# Questions and answers on a nanobody against RecX

What is the target, and where does the starting design sit? The target is the regulatory protein RecX, a bacterial protein known for modulating the recombinase RecA. The binder is a nanobody, a single antibody domain that reaches its target mainly through three loops, CDR1, CDR2 and CDR3. Residues are numbered sequentially along each chain shown.

Target sequence: MLAEREIPDEVADEVLDRFTEVGLIDDAAFANAWVESRHRGRGLGKRALAQELRRRGVDDELARDALDELDPDQEEATARELVRKKLRSMRSLDRQVAMRRLLGLLARKGYPGSLAMTVIKQELAASDEELPLLNDSGLEAD

Starting binder sequence: QVQLQESGGGLVQPGGSLRLSCAASGTDYVIPLMGWYRQAPGKERELVASIYSNGKTGYAESVEGRFTISRDNVKNTLYLQMNSLKPEDTAMYYCRDIIEGSWGQGTQVTVSS

Here is the predicted structure of the unmutated complex.
């Protein structure tokens, strides 16, 4: 598949950055800082964070320990904020399309499907109470 | 995106001191891991000191005991106190958000006999 790049430059560069810093940066502390930075700054859920840590060469056990320190309430709150922000831009879409797009968003951000479904259902229900989506197939949003 | 701006470099005699500053902007949160790097002419950029948001630090052996990294989490500002400077400390010094990979423009430190 990538025969012309037996070692992709991107992968090699990430590993080299890691090695040049290894004597000054504790692997466990680095993993914790990574999780904190990428969760807060990019809204990433645990699956995406785990993949990023693996690409940075963090041992799987250390990655798991760092991810376990991410408070489940914090992860849920971040997912909820992502959904709320996306919903504000989706007024012209019907309910099933909104659900599908929100699930895709959270999947791309690395959130578990069960957490994503729970958060999305709760936020859609709250939206119905505040502003009912009767005839929400786009007819009223014209 | 985080923006980093270094200051405080200059020309100093061996044995002297300088204090570098790095102002971080473009983010509402405390940056979890920051560092000072340096690049001497003809050499690769190297990490000389690192600091976490909780205050944990790390130093290269070549600067340990002479340099002190610190931060102000309220101002999102990083500092490097450099004492007992030597000619081999001459380099461009860069501030970095280590996790996100952002670099400042650098500030020159020249230690000349």
């Amino acid at each position: 598949m990538l025969a012309e790049r037996e070692i992709p430059d991107e992968v090699a560069d990430e590993v080299l950055d890691r090695f040049t810093e290894v004597g000054l940066i504790d692997d466990a502390a680095f993993a914790n800082a990574w999780v904190e930075s990428r969760h807060r700054g990019r809204g990433l859920g645990k699956r995406a964070l785990a993949q990023e840590l693996r690409r940075r060469g963090v041992d799987d056990e250390l990655a798991r320990d760092a991810l376990d320190e991410l408070d489940p309430d914090q992860e849920e709150a971040t997912a909820r904020e992502l959904v709320r922000k996306k919903l504000r831009s989706m007024r012209s879409l019907d309910r099933q399309v909104a659900m599908r797009r929100l699930l895709g968003l959270l999947a791309r951000k690395g959130y578990p499907g069960s957490l994503a479904m729970t958060v999305i259902k709760q936020e859609l229900a709250a939206s119905d109470e505040e502003l009912p989506l009767l005839n929400d197939s786009g007819l009223e949003a014209d | 995106q985080v923006q980093l701006q270094e200051s405080g470099g200059g020309l100093v005699q061996p044995g002297g001191s300088l204090r570098l500053s790095c102002a971080a902007s473009g983010t509402d949160y405390v940056i979890p891991l920051m560092g000072w790097y340096r690049q001497a002419p003809g050499k690769e950029r190297e990490l000389v000191a690192s600091i976490y948001s909780n205050g944990k630090t790390g130093y290269a052996e070549s600067v340990e005991g002479r340099f002190t990294i610190s931060r102000d989490n309220v101002k999102n500002t990083l500092y490097l106190q450099m004492n007992s400077l030597k000619p081999e400390d001459t380099a461009m010094y860069y501030c970095r958000d280590i996790i996100e990979g952002s670099w400042g423009q650098g500030t020159q430190v020249t230690v000349s006999s």

The structures are computed models, and whether a mutation strengthens, weakens or preserves binding is likewise a calculation, not a measurement.

In the starting model, the nanobody covers a groove between target helices and the loop Leu24 to Asp26. From CDR1, binder Leu33 packs against target Ile25 and Phe30, Pro32 against Ala33, Glu36 and Ser37, and Tyr29 against Arg40 and Gly41. From CDR2, Tyr52 lies on Ala29 and Ala33, Ser50 hydrogen-bonds to the backbone of Leu24, and Lys56 forms a salt bridge with Asp26. From CDR3, Ile99 sits among Phe30, Ala33, Trp34 and Ser37, while Glu100 pairs with Arg38 and Arg42. Framework residues Tyr37 and Leu47 add contacts at Glu21 and Leu24. This design is the first incumbent, the best so far, against which each mutant is compared.

## 1. p.Ile98Tyr

What happens when CDR3 residue Ile98, which only grazes target Glu21 and Ile25, becomes a tyrosine? The mutant is predicted to bind far worse, so the incumbent stays. The model gives no trustworthy placement for Tyr98, so there are no new contacts to read. One inference is that the larger, more polar ring is hard to fit here.

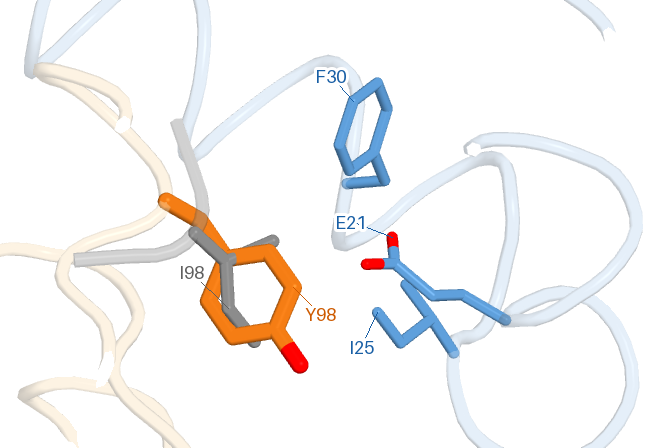
Close-up of p.Ile98Tyr laid onto the earlier design's pose, with the old side chain in gray, the new one in orange and target residues Glu21, Ile25 and Phe30 in blue. Only one of the repeated predictions is pictured each time, with dashes for its possible hydrogen bonds; only those that persist from model to model count as bonds in the text.

## 2. p.Tyr59Arg + p.Arg96Lys

Can two positions at the rim change together? In CDR2, Tyr59 lightly touches target Leu24; in CDR3, Arg96 lightly touches Glu21. The calculation finds the mutant about level with the incumbent, which is kept. Arg59 still only skims Leu24, Lys96 holds no steady contact, and the pose shifts. Probably little changes because both original contacts are slight, though the pair cannot show what either mutation does alone.

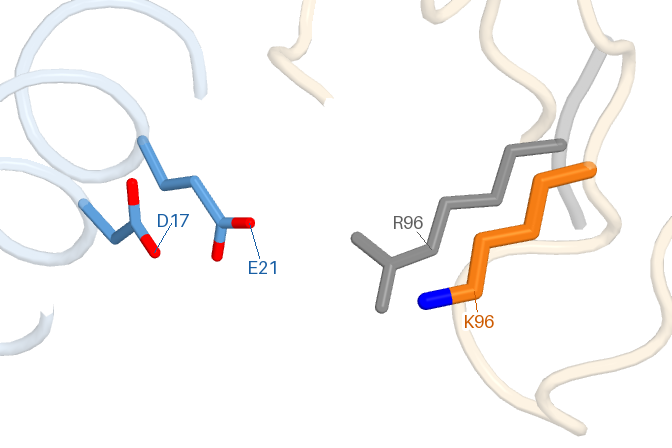
Close-up of p.Arg96Lys, with target residues Asp17 and Glu21.

## 3. p.Tyr52Phe

Does CDR2 residue Tyr52, which packs on target Ala29 and Ala33, need its hydroxyl group? Removing it is favored by the calculation, and p.Tyr52Phe is carried forward in the new incumbent. Phe52 keeps both alanines and adds Ile25 and Phe30, while Ser50 gains packing on Ile25. Pro32 gives up Glu36 and Ser37 in exchange. The likely reason is polarity: a purely nonpolar ring suits these mostly nonpolar neighbors.

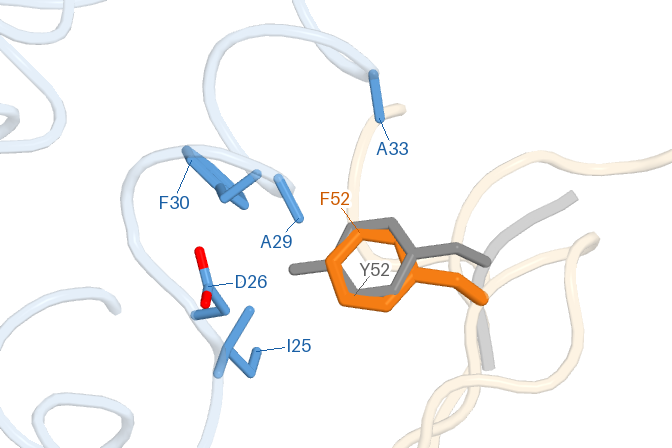
Close-up of p.Tyr52Phe, with target residues Ile25, Asp26, Ala29, Phe30 and Ala33.

## 4. p.Tyr29Glu

Could an acidic residue replace CDR1 Tyr29, which packs on the target's basic Arg40? The mutant is predicted to bind about as well as the incumbent, and the mutation is not carried forward. Glu29 settles into no steady contact with the target, despite the opposite charge nearby. The inference is that Tyr29's contact contributes little to the predicted binding.

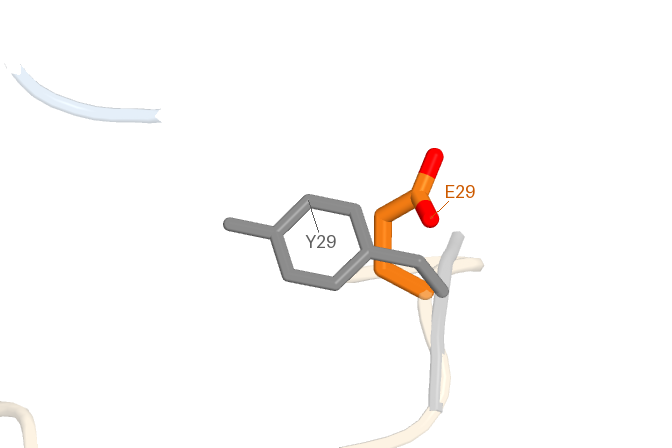
Close-up of p.Tyr29Glu, with the old binder laid onto the new pose and no target residue close enough to be drawn.

## 5. p.Tyr29Glu + p.Arg96Phe

What if the same Tyr29 mutation is joined by one in CDR3? Tyr29 again starts on target Arg40, while Arg96 now forms salt bridges with Asp17 and Glu21. The pair is expected to hurt binding, and the incumbent stands. Glu29 does form a salt bridge with Arg40 this time, but Phe96 has no steady contact, and Glu100 no longer packs on Arg38. Since p.Tyr29Glu alone is roughly neutral, suspicion falls on p.Arg96Phe, whose uncharged ring cannot pair with the two acids.

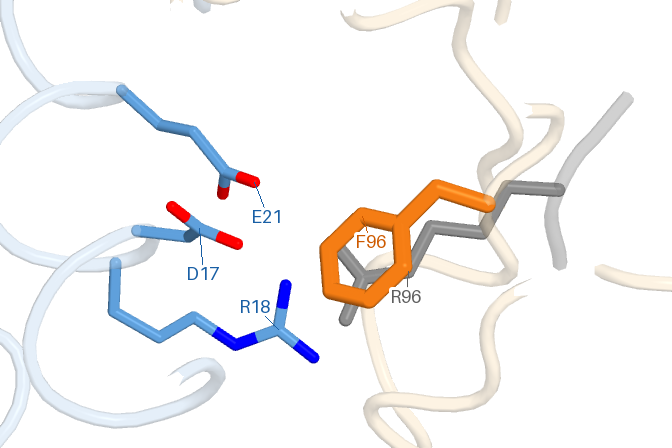
Close-up of p.Arg96Phe, with target residues Asp17, Arg18 and Glu21.

## 6. p.Pro32Ala + p.Glu100Trp

How does the interface respond to a smaller CDR1 residue and a large aromatic one in CDR3? Pro32 lightly touches target Ala33, Ser37 and Arg40. Glu100 hydrogen-bonds to Ser37, packs on Arg38 and forms salt bridges with Arg38 and Arg42. The modelled interface improves, and both mutations join p.Tyr52Phe in the new incumbent.

Trp100 keeps the Ser37 hydrogen bond and spreads over Arg38, Gly41 and Arg42, while Ala32 still brushes Ala33 and Ser37. Ile99 gains packing on Arg38 but loses Phe30 and its own backbone hydrogen bond to Arg38, and Tyr29 leaves Arg40. Trp100's broad surface may make up for the lost charge pairs, but the two mutations are not separated, so neither can claim the gain.

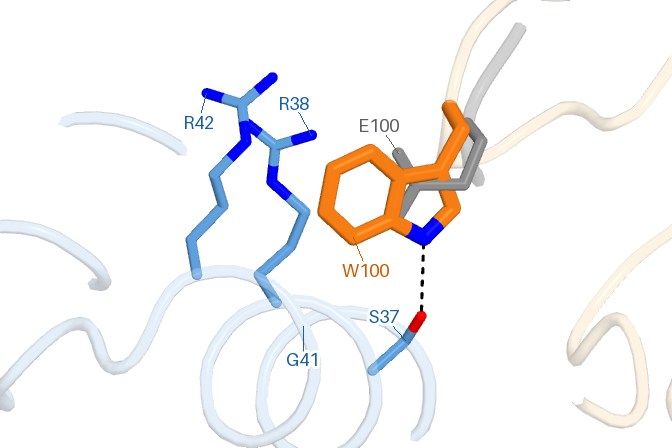
Close-up of p.Glu100Trp, with target residues Ser37, Arg38, Gly41 and Arg42.

## 7. p.Tyr59His + p.Ile99Met

Will a more flexible nonpolar side chain serve at position 99, alongside a histidine at 59? Tyr59 grazes target Leu24; Ile99 packs on Ala33, Trp34, Ser37 and Arg38. This double mutant is strongly disfavored by the calculation, and the incumbent remains.

The pose shifts. His59 still grazes Leu24, and Met99 reaches Phe30, Ala33, Trp34 and Ser37, with a backbone hydrogen bond to Arg38. Elsewhere, Leu33 loses Phe30, Ser50 loses Ile25 and Arg96 loses its salt bridge with Asp17. Those losses point the right way, but they do not clearly account for so large a drop, or say which mutation is responsible.

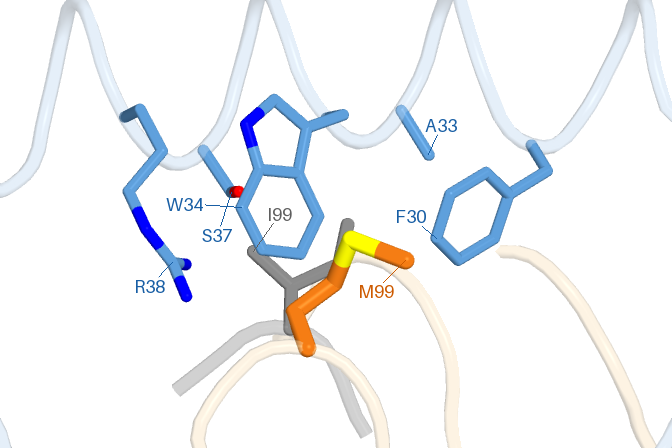
Close-up of p.Ile99Met, with target residues Phe30, Ala33, Trp34, Ser37 and Arg38.

## 8. p.Ile98Trp

Is there room for tryptophan at position 98 in the current incumbent, where Ile98 lightly touches target Glu21, Ile25, Phe30 and Arg56? The mutant is predicted to bind far worse, and Ile98 is retained. As with tyrosine at this position, the model offers no reliable pose. Size is a plausible common cause, since both replacements are much bulkier than isoleucine.

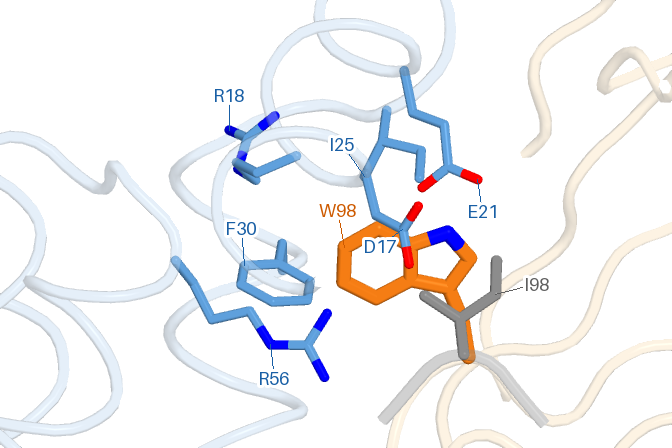
Close-up of p.Ile98Trp, with target residues Asp17, Arg18, Glu21, Ile25, Phe30 and Arg56.

## 9. p.Ala32Gly + p.Arg96Ile

What follows from trimming CDR1 Ala32 to glycine while making CDR3 Arg96 nonpolar? Ala32 lightly touches target Ala33 and Ser37. Arg96 forms salt bridges with Asp17 and Glu21, though it also sits near the like-charged Arg56. Together the mutations are expected to hurt binding badly, and the incumbent is unchanged. Neither new residue has a dependable placement. Isoleucine cannot replace arginine's charge, which may matter here, but the glycine could also contribute.

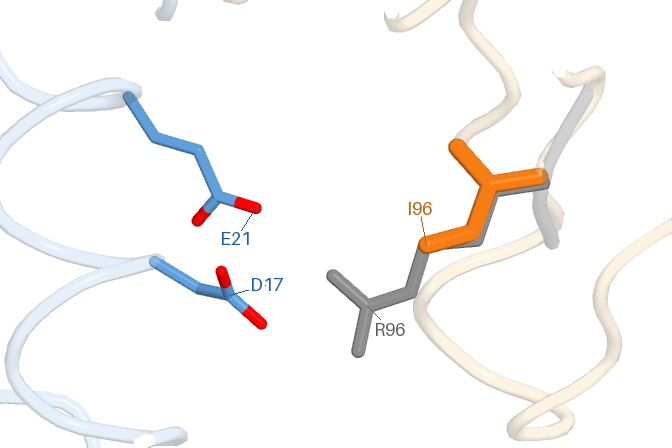
Close-up of p.Arg96Ile laid onto the earlier design's pose, with target residues Asp17 and Glu21.

## 10. p.Leu33Met

Are leucine and methionine interchangeable at CDR1 position 33, where Leu33 packs on target Ile25 and Phe30? By this calculation the mutant binds worse, and leucine stays. Met33 touches the same two residues. Around it, Ser50 loses Ile25, and Ile99 swaps Ser37 for Phe30. These small rearrangements do not really explain the result.

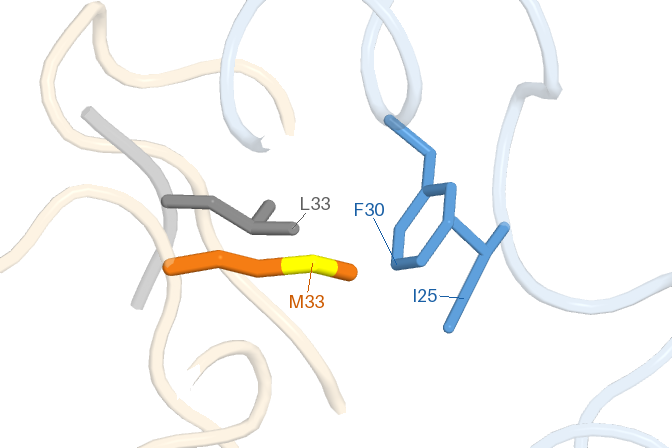
Close-up of p.Leu33Met, with target residues Ile25 and Phe30.

## 11. p.Gly58Trp + p.Tyr59Ile

Can the end of CDR2 carry more nonpolar bulk? Gly58 and Tyr59 both only skim target Leu24. The double mutant is disfavored by a wide margin, and the incumbent holds. No confident arrangement emerges for either new side chain. Replacing glycine with tryptophan is a drastic increase in size and may be the difficulty, but the pair leaves that unproven.

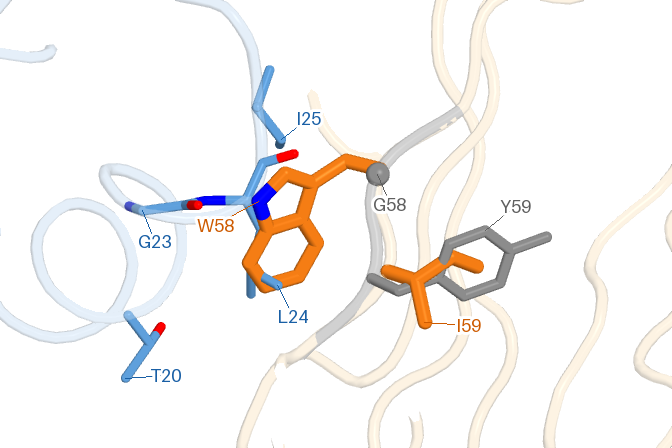
Close-up of p.Gly58Trp + p.Tyr59Ile laid onto the earlier design's pose, with target residues Thr20, Gly23, Leu24 and Ile25.

## 12. p.Gly58Leu

And a more modest side chain at position 58, by itself, in place of the glycine that grazes target Leu24? Binding is predicted to become worse, so Gly58 remains. Yet Leu58 packs on Leu24 and Ile25, Ser50 forms a hydrogen bond to the backbone of Leu24, and Ile98 gains Ile25. The only listed loss is Ser50's packing on Ile25. The contacts therefore do not explain the outcome; added contact is no guarantee of a better prediction.

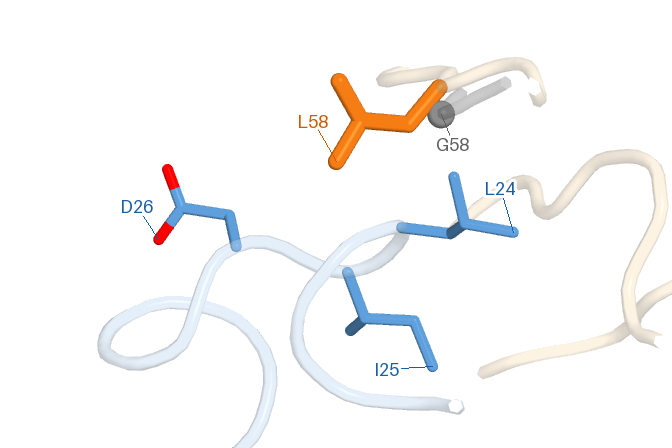
Close-up of p.Gly58Leu, with target residues Leu24, Ile25 and Asp26.

## 13. p.Leu33Phe + p.Ser50Ile

Would larger nonpolar residues in both CDR1 and CDR2 grip the target loop? Leu33 packs on target Ile25 and Phe30, and Ser50 on Ile25. The modelled interface deteriorates sharply, and neither mutation is kept. Phe33 and Ile50 both lack a credible pose. Two enlargements aimed at the same neighborhood may overcrowd it, though the model cannot assign the fault to one of them.

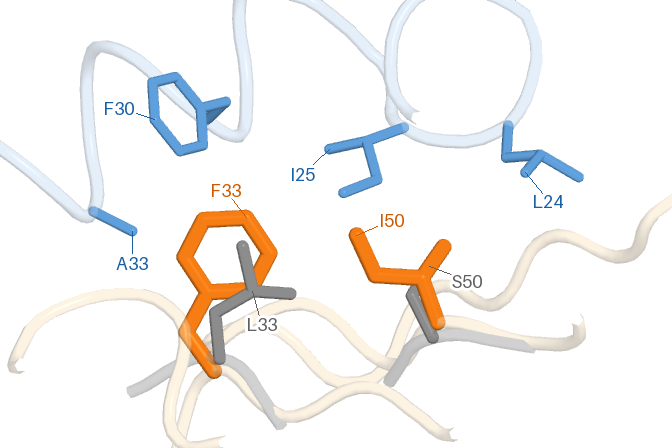
Close-up of p.Leu33Phe + p.Ser50Ile laid onto the earlier design's pose, with target residues Leu24, Ile25, Phe30 and Ala33.

## 14. p.Phe52Val

Does position 52 need an aromatic ring, or just something nonpolar? Phe52 packs on target Ile25, Ala29, Phe30 and Ala33. The valine mutant is predicted to bind worse, leaving Phe52 in place. Val52 merely brushes Ala29. Tyr29 picks up Arg40, Ala32 packs on Ala33 and Ser50 hydrogen-bonds to the backbone of Leu24, but these gains do not offset the change. Valine is probably too small to span the surface that phenylalanine covers.

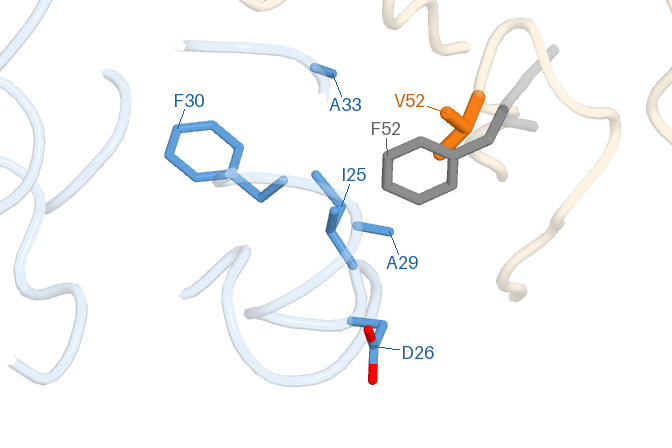
Close-up of p.Phe52Val, with target residues Ile25, Asp26, Ala29, Phe30 and Ala33.

## 15. p.Ser50Phe

What does a large ring do at CDR2 position 50, where Ser50 packs on target Ile25? It is expected to hurt, and the serine survives. Phe50 itself packs on both Leu24 and Ile25, but Leu33 loses Ile25 and Lys56 no longer packs on Asp26. A likely reading is that the bulk gains its own contacts at its neighbors' expense.

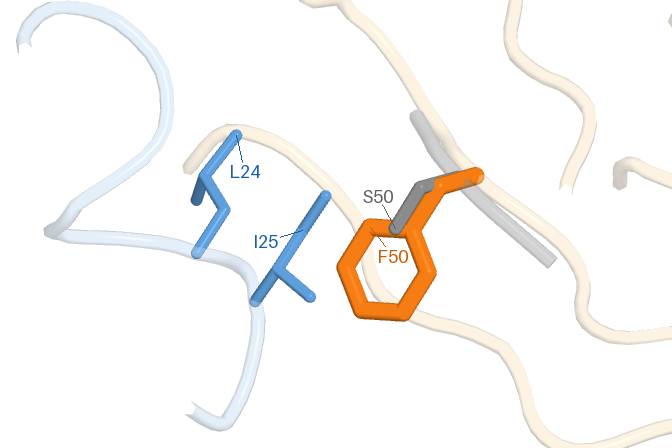
Close-up of p.Ser50Phe, with target residues Leu24 and Ile25.

## 16. p.Phe52Tyr

With Ala32 and Trp100 now in place, does restoring the original tyrosine at position 52 matter? Phe52 packs on target Ile25, Ala29, Phe30 and Ala33. The reversal is disfavored by the calculation, and phenylalanine stays. Tyr52 keeps Ala29, Phe30 and Ala33 and adds a hydrogen bond to the backbone of Phe30, but it loses Ile25, as does Ser50. The added polar group seems not to repay the lost nonpolar packing, in line with the earlier gain from p.Tyr52Phe.

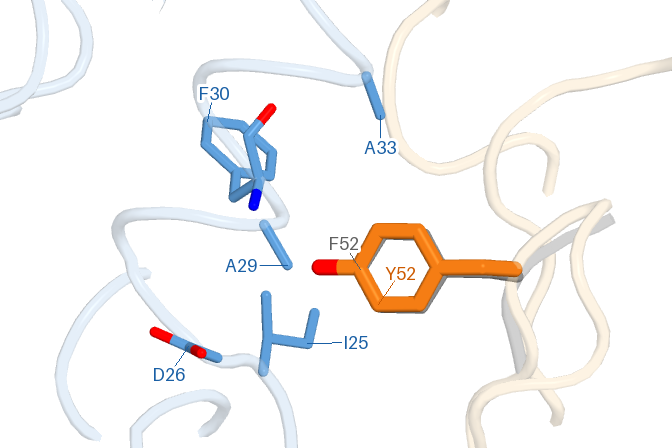
Close-up of p.Phe52Tyr, with target residues Ile25, Asp26, Ala29, Phe30 and Ala33.

## 17. p.Ser50Ala + p.Phe52Tyr

Does a smaller, nonpolar neighbor change the verdict on Tyr52? Ser50 packs on target Ile25, and Phe52 on Ile25, Ala29, Phe30 and Ala33. This mutant, too, is predicted to bind worse than the incumbent, which is retained. Ala50 barely reaches Ile25. Tyr52 hydrogen-bonds to the backbone of Asp26 and Phe30 and still packs on Ala29, Phe30 and Ala33, but Leu33 loses Ile25. Weaker nonpolar contact with Ile25 is the probable cost; the effect of p.Ser50Ala alone remains unknown.

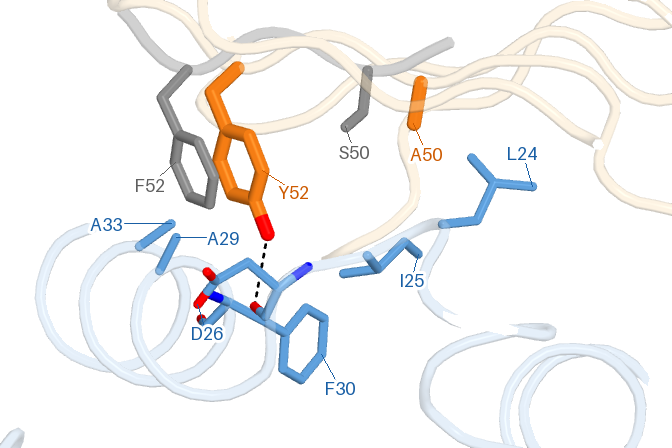
Close-up of p.Phe52Tyr + p.Ser50Ala, with target residues Leu24, Ile25, Asp26, Ala29, Phe30 and Ala33.

## The final design

Which design stands at the end? It is the incumbent carrying p.Pro32Ala + p.Tyr52Phe + p.Glu100Trp, predicted to bind far better than the starting design. Confidence in its modelled interface is moderate, and whether it binds in reality is unknown.

Final binder sequence: QVQLQESGGGLVQPGGSLRLSCAASGTDYVIALMGWYRQAPGKERELVASIFSNGKTGYAESVEGRFTISRDNVKNTLYLQMNSLKPEDTAMYYCRDIIWGSWGQGTQVTVSS

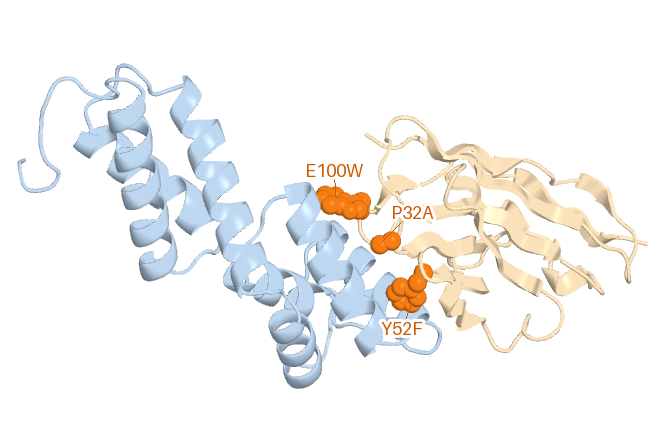
The whole final complex, with the target in pale blue, the binder in pale orange and the side chains that differ from the start as orange spheres.

## What this target wants from a binder

Which positions carry the interface, and what do they need? The predictions favor a nonpolar center. Position 52 has the clearest lesson: phenylalanine beats tyrosine in two backgrounds and also beats valine, so a full-sized, nonpolar aromatic ring is preferred against target Ile25, Ala29, Phe30 and Ala33. Leucine is preferred to methionine at 33, and isoleucine at 99 fills the site by Ala33 and Trp34, although its methionine replacement was tried only with a second mutation.

What belongs around that center? Charge that matches the target. Arg96 faces Asp17 and Glu21, and both mutants that give it a nonpolar side chain fare worse, though always with a partner mutation. Lys56 pairs with Asp26 but is untested, as are framework residues Tyr37 and Leu47. Near Arg38 and Arg42, Trp100 is a promising broad surface, with its credit shared with Ala32.

What should be avoided? Chiefly, bulk where space seems short: tyrosine or tryptophan at 98, leucine at 58 and phenylalanine at 50 all lower the predicted binding. Position 29 looks more forgiving, since glutamate alone changes little. Finally, new contacts are best weighed against what neighboring residues lose, and even then they do not always explain the prediction.